# Mutational analysis of a minibinder against an ArsR-type helix-turn-helix domain

The binder covers a largely nonpolar surface formed by helices near the two ends of its target, an HTH arsR-type domain-containing protein from unclassified Spirochaetota. All complexes are modeled, and all binding outcomes are predicted from them rather than measured.

Target sequence: MVQNKLAKVEEGAALLKALSHPVRLLILKTLMKEKCNVTNLEKISGLSQSGVSQHLRILRLSGIIEAQRDGKEICYKIINPMSVKVIEVLCSGSN

Starting 84-residue minibinder: SLEEALEDMLEGFAKILRGLAKRGRDSPEMRRKAKALAQLGLEMAKELGISEEDIEEVKNTMRRIFKQYGYEEEYEEVIKAENS

Co-folded model of the target and the binder:
């Protein structure tokens, strides 16, 4: 019980840390609209391919997104429910 | 330790709120987002099942964070609704 609680808090901390970076939020906002357009992430973020790849790795290792190959493309799905809630709050339209 | 993990979590939450505040804290949209974040933060704290004493410390820390970024009123509205 106590060990399980600590692990959940540590996961929450890692989650919030991953979500606190403006580039990663931009990536996630983009993925919610277009999950199979990794090339567009370079344009939107202004980062190199390696820069985008590092942010995607952080998001994947944090349990926020899952990668899946779809033919020639790698697609990403946001799989963490709390992450979806946070992104919807931060990135919802004009209202 | 649990204390360190809670501090890390609250620091991450503060960074998210700071990012929101940079975009303008005077708009009704930004204030609604701040209120929604307060609700999510309290929901996360309750889901973790921490002690009554630790919950109060988390709430006090969240109050300080929201005040720092100009959203104290939004936080207090969430707390008031929870206590009613």
């Amino acid at each position: 019980m106590v060990q399980n609680k600590l692990a959940k808090v540590e996961e929450g901390a890692a989650l919030l840390k991953a979500l606190s970076h403006p580039v990663r939020l931009l990536i996630l906002k983009t993925l919610m609209k277009e999950k199979c357009n990794v090339t567009n992430l370079e344009k939107i973020s202004g980062l190199s391919q390696s820069g985008v790849s590092q942010h995607l790795r952080i998001l994947r290792l944090s349990g926020i997104i899952e990668a899946q190959r779809d033919g020639k493309e790698i697609c990403y799905k946001i799989i963490n429910p709390m992450s979806v809630k946070v992104i919807e709050v931060l990135c919802s339209g004009s209202n | 330790s649990l204390e360190e993990a809670l501090e890390d979590m609250l620091e991450g939450f503060a960074k998210i709120l700071r990012g929101l505040a940079k975009r303008g804290r005077d708009s009704p949209e930004m204030r609604r987002k701040a209120k929604a974040l307060a609700q999510l933060g309290l929901e996360m704290a309750k889901e973790l099942g921490i002690s009554e004493e630790d919950i109060e410390e988390v709430k006090n820390t969240m109050r300080r964070i929201f005040k720092q970024y100009g959203y104290e009123e939004e936080y207090e509205e969430v707390i008031k609704a929870e206590n009613s």

Each mutant is compared with the template, the best design so far. Residues belong to the binder unless marked as the target's.

## Ala5→Gly/Lys33→Leu

Ala5, in helix 1, contacts target Val9. Lys33, in helix 2, rests on target Val89 and hydrogen-bonds to the backbone of target Leu90. The predicted consequence is greatly weakened binding, with no reliable pose. Glycine may destabilize the helix, and leucine's side chain cannot hydrogen-bond.

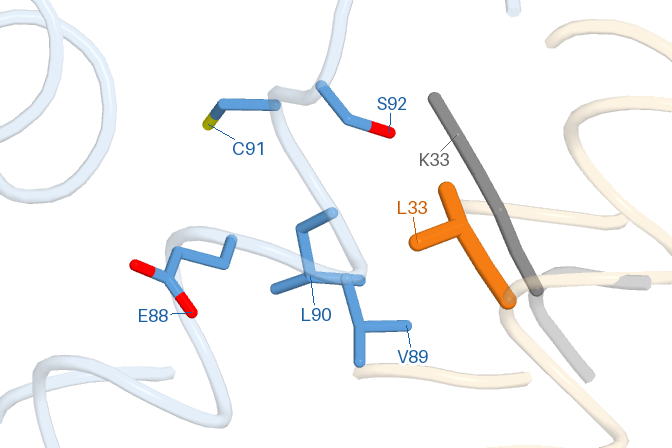
Lys33→Leu overlaid on the template pose near target Val89 and Leu90, with the old side chain gray, the new orange and target residues blue. Throughout, dashed lines are the polar contacts of just the one model drawn; the discussion ignores those that don't recur across predictions.

## Phe13→Val/Lys15→Tyr/Arg32→Ser

In helix 1, Phe13 grazes target Leu16 and Lys15 meets target Ser20; Arg32 has no lasting contact. These mutations are predicted to hinder binding severely. Placement becomes uncertain, possibly because valine fills less space and favors helices less than phenylalanine.

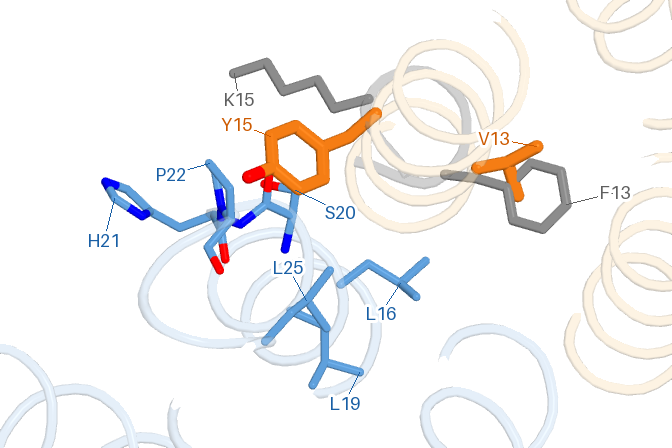
Phe13→Val/Lys15→Tyr overlaid on the template pose near target Leu16 and Ser20.

## Ile16→Pro/Leu40→Arg

Ile16 nestles against target Leu16, Leu19, Ser20 and Leu90, and Leu40 against target Lys85 and Val86. The mutant performs far worse than the template in the model, finding no dependable pose. Proline probably disrupts helix 1, while arginine brings positive charge beside a target lysine.

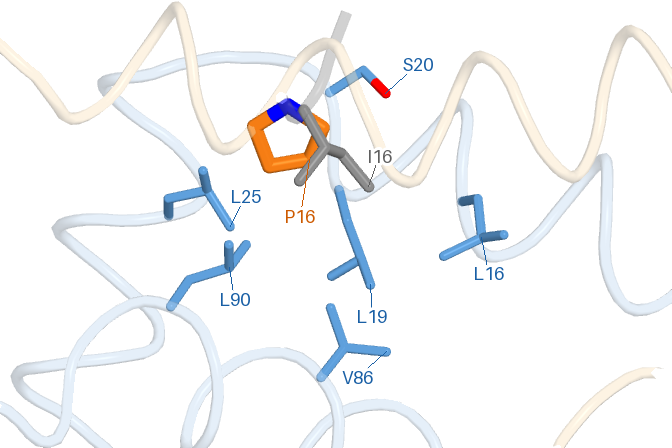
Ile16→Pro near target Leu16, Leu19 and Leu90.

## Ala5→Tyr/Arg32→Trp/Leu48→Lys

Ala5 and the loop residue Leu48 both contact target Val9, and Leu48 also meets target Lys8; Arg32 lacks a steady partner. The computed consequence is much weaker binding, without a settled pose. Tyrosine may crowd target Val9, and lysine may repel target Lys8.

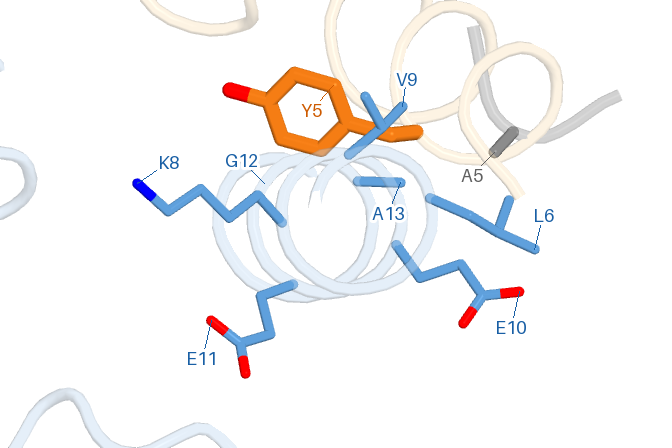
Ala5→Tyr overlaid on the template pose near target Val9.

## Ala5→Leu/Met9→His

Ala5 faces target Val9, while Met9 lies over target Gly12 and Ala13. For this binder, the pair is expected to hinder binding greatly. No credible complex emerges. A polar ring may fit these small residues less well than flexible methionine, or leucine may be too bulky.

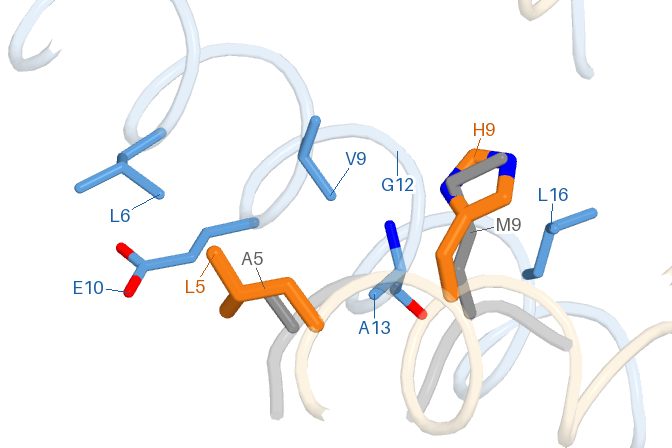
Ala5→Leu/Met9→His near target Val9, Gly12 and Ala13.

## Met9→His/Ile16→Met/Lys33→Tyr

Met9 covers target Gly12 and Ala13, Ile16 the target's leucine cluster, and Lys33 target Val89 and the Leu90 backbone. Predicted performance falls far below the template's, with the pose unresolved. His9 is again a suspect, but is never tested alone.

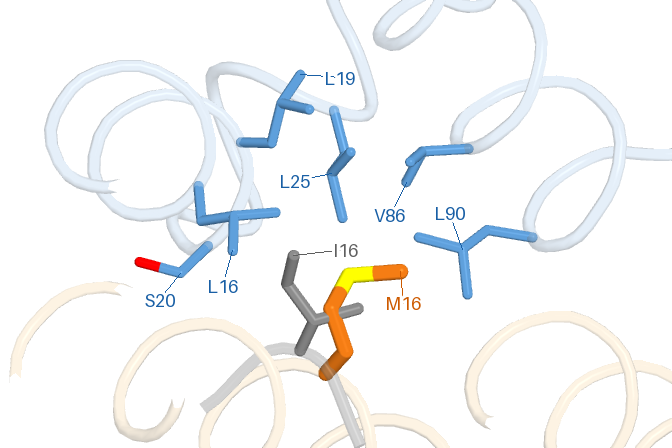
Ile16→Met overlaid on the template pose near target Leu16, Leu19 and Leu90.

## Leu6→Asp/Met44→Arg/Glu47→Ile

Leu6 contacts target Val9. In helix 2, Met44 lies against target Leu16 and Met82, and Glu47 brushes the latter. The modeled consequence is sharply weakened binding and no trustworthy placement. Two nonpolar contacts become charged, which probably makes them costly to bury.

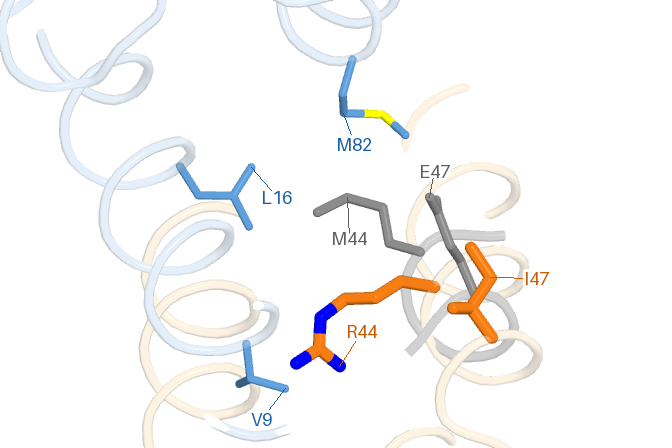
Met44→Arg/Glu47→Ile overlaid on the template pose near target Leu16 and Met82.

## Asp8→Tyr/Glu43→Asp/Ile50→Glu

Asp8 skims target Ala13 and Glu43 target Lys85; Ile50, in the loop, has no persistent contact. The combination is predicted to hinder binding strongly, leaving the pose undefined. Such faint contacts do not explain the loss.

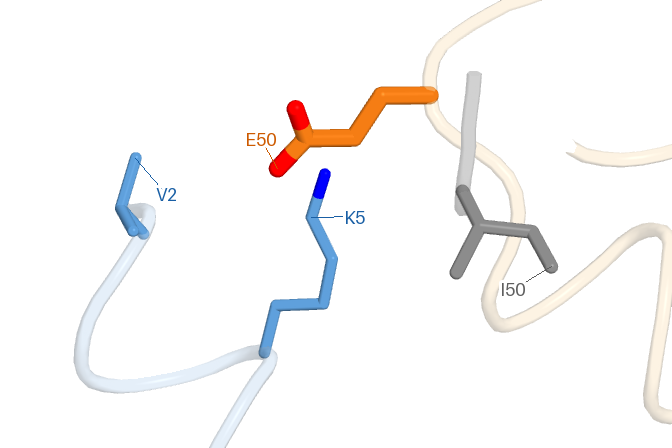
Ile50→Glu overlaid on the template pose near target Val2 and Lys5.

## Glu47→Asn/Ser51→Thr

Glu47 brushes target Met82, while the loop residue Ser51 has no steady partner. Against the target, this mutant is predicted to outperform the template, and it becomes the new template. Asn47 grazes target Lys8 and Thr51 target Lys5, contacts too light to explain the gain.

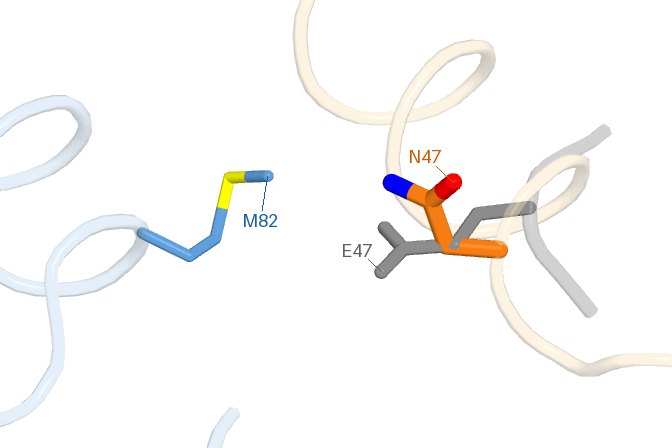
Glu47→Asn near target Met82.

## Ala5→Glu/Met9→Asn

Ala5 and Met9 cover target Val9, Gly12 and Ala13. The predicted consequence is greatly weakened binding, with no convincing complex. Both replacements are polar and probably shed water poorly against this nonpolar stretch.

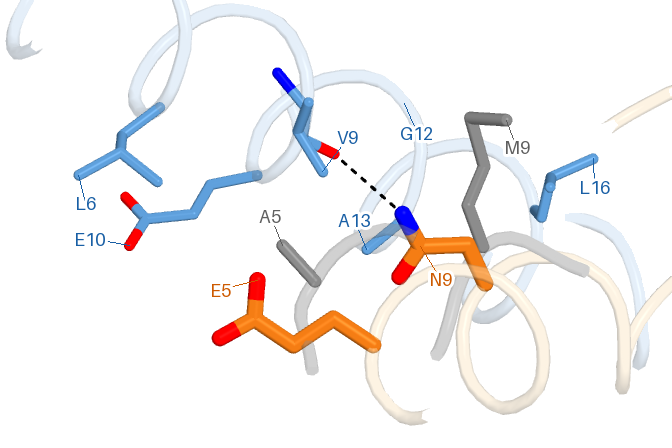
Ala5→Glu/Met9→Asn near target Val9, Gly12 and Ala13.

## Gly12→Ala/Leu48→Met/Ile50→Leu

Gly12, in helix 1, lightly touches target Leu16 and Ser20. Leu48 contacts target Lys8 and Val9, and Ile50 in this template rests on target Lys5. The mutations are predicted to help binding, and all are carried forward.

Ala12 packs against target Leu16 and Lys17, Met48 keeps leucine's partners, and Leu50 only grazes target Val9. Asp8 gains packing and a salt bridge with target Lys17, and Phe13 settles onto target Leu16. Alanine plausibly fills a gap and steadies the helix, although its contribution is not isolated.

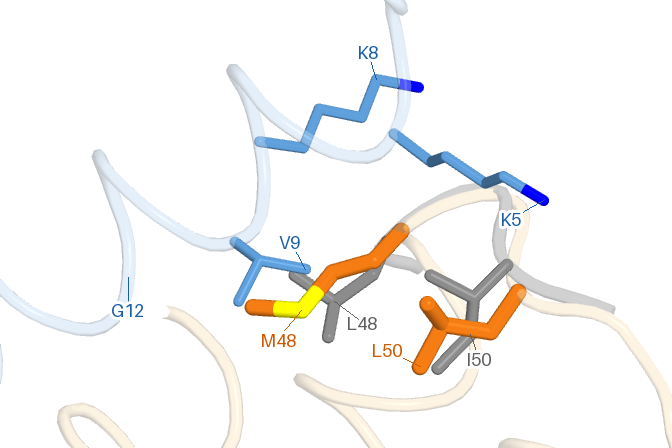
Leu48→Met/Ile50→Leu near target Lys5, Lys8 and Val9.

## Phe13→Tyr/Met48→Pro

Phe13 contacts target Leu16, and Met48 target Lys8 and Val9. The mutant performs far worse than the template in the prediction and cannot be placed reliably. Tyrosine may bury a hydroxyl, while proline may distort the loop.

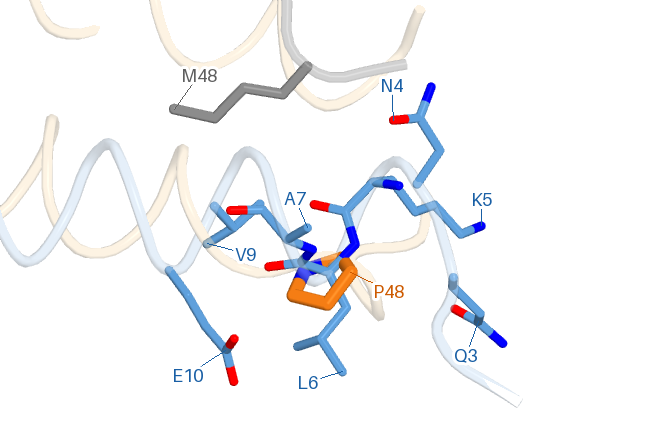
Met48→Pro overlaid on the template pose near target Lys5 and Val9.

## Lys15→Asp/Lys80→Ala

Lys15 rests on target Ser20; Lys80, in helix 4, has no regular contact. The computed consequence is roughly preserved binding, and the template stays. Asp15 only skims target Ser20, Ala80 remains unengaged, and Asp8 loses its packing on target Lys17. Neither lysine appears essential.

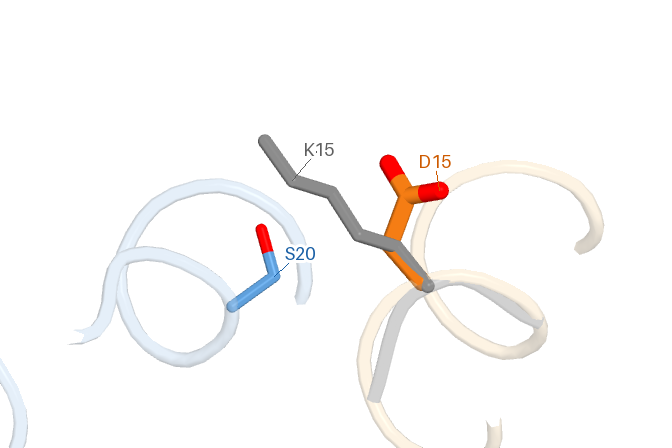
Lys15→Asp near target Ser20.

## Arg23→Gln/Asn47→Leu

Arg23, in helix 1, hydrogen-bonds to the backbone of target Leu90, and Asn47 grazes target Lys8. For this binder, the pair is expected to hinder binding. Gln23 makes no stable contact, Leu47 brushes target Lys8 and Met82, and Met44 loses contact with target Gly12. Glutamine may be too short to replace arginine, though Leu47 could also contribute.

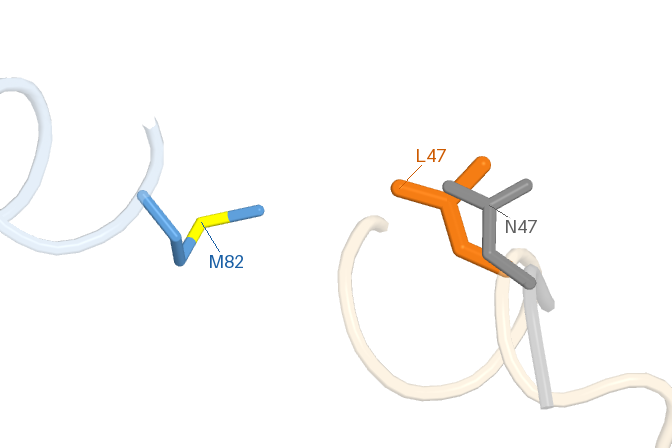
Asn47→Leu near target Met82.

## Asp26→Lys/Asp54→Glu

Neither Asp26, in a loop, nor Asp54, in helix 3, steadily touches the target. Predicted performance is on a par with the template, which is retained. Lys26 stays unengaged, while the longer Glu54 forms a salt bridge with target Lys5. Water probably competes with this peripheral ion pair.

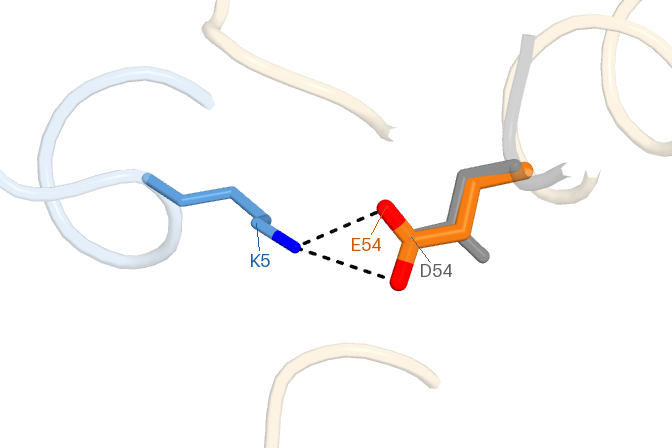
Asp54→Glu near target Lys5.

## Leu2→Lys/Ala5→Ile

Leu2, at the start of helix 1, contacts target Lys5, Leu6 and Val9, while Ala5 meets target Val9. The modeled consequence is greatly weakened binding. Lys2 merely grazes target Leu6, whereas Ile5 spreads over target Leu6, Val9 and Glu10. Met9 trades target Gly12 for Leu16, Met48 gains target Gly12, and Asp8 loses its packing and salt bridge with target Lys17. Lost leucine packing or added bulk may shift the helix.

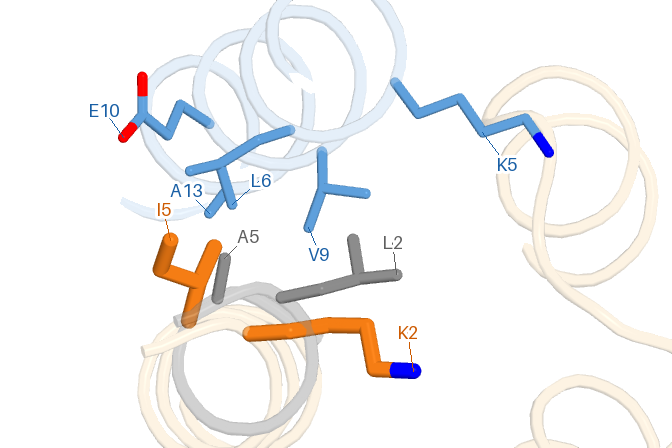
Leu2→Lys/Ala5→Ile near target Leu6, Val9 and Glu10.

## Arg31→Lys/Gln39→Glu

Both residues lie in helix 2 without lasting target contacts. The pair is predicted to be about binding-neutral and is not adopted. Lys33 gains a hydrogen bond to the backbone of target Val89, but the new residues remain off the interface, which probably explains the tolerance.

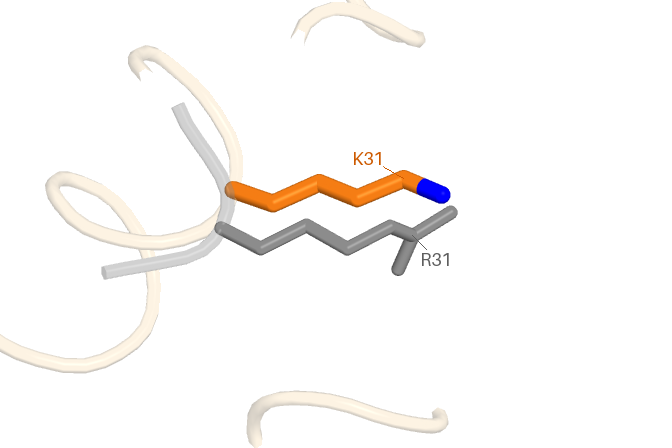
Close-up of Arg31→Lys, with no target residue near enough to draw.

## Final design and target preferences

The best design carries Gly12→Ala/Glu47→Asn/Leu48→Met/Ile50→Leu/Ser51→Thr. It is predicted to bind far better than the starting design, with a confidently modeled interface.

Final sequence: SLEEALEDMLEAFAKILRGLAKRGRDSPEMRRKAKALAQLGLEMAKNMGLTEEDIEEVKNTMRRIFKQYGYEEEYEEVIKAENS

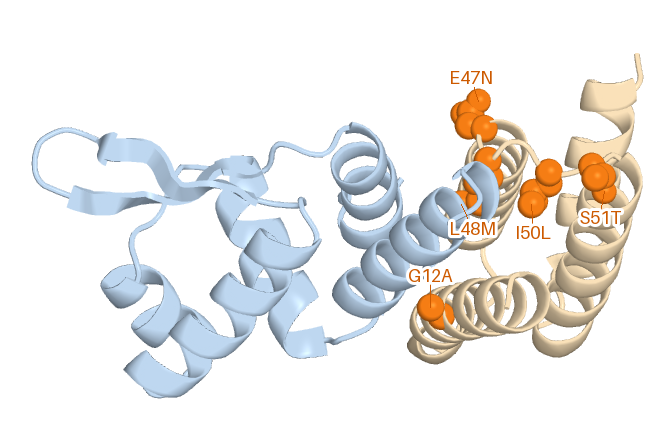
The final complex, with the target pale blue, the binder pale orange and mutated side chains as orange spheres.

The predictions favor a nonpolar center. Leu2, Ala5, Leu6 and Met48 surround target Val9, and Met9 covers target Gly12 and Ala13. Ala12, Phe13, Ile16 and Met44 gather around target Leu16, while Ala36, Leu37 and Leu40 cover the target helix bearing Val86, Val89 and Leu90. Positions 5 and 12 appear suited to alanine, with larger hydrophobic side chains at 2, 9, 16, 40, 44 and 48.

At the rim, the models favor long hydrogen-bond donors: Arg23 and Lys33 reach the backbone of target Leu90 and Ser92, respectively. Acidic residues also fit here, with Asp8 pairing with target Lys17, Glu43 with target Lys85, and Glu29 hydrogen-bonding to the backbone of target Ser94. An extra salt bridge, however, need not improve predicted binding.

The predictions disfavor charged or polar replacements in the center, proline at the interface, and departures from Ala5. Because every mutant combines mutations, these preferences for individual positions remain inferences.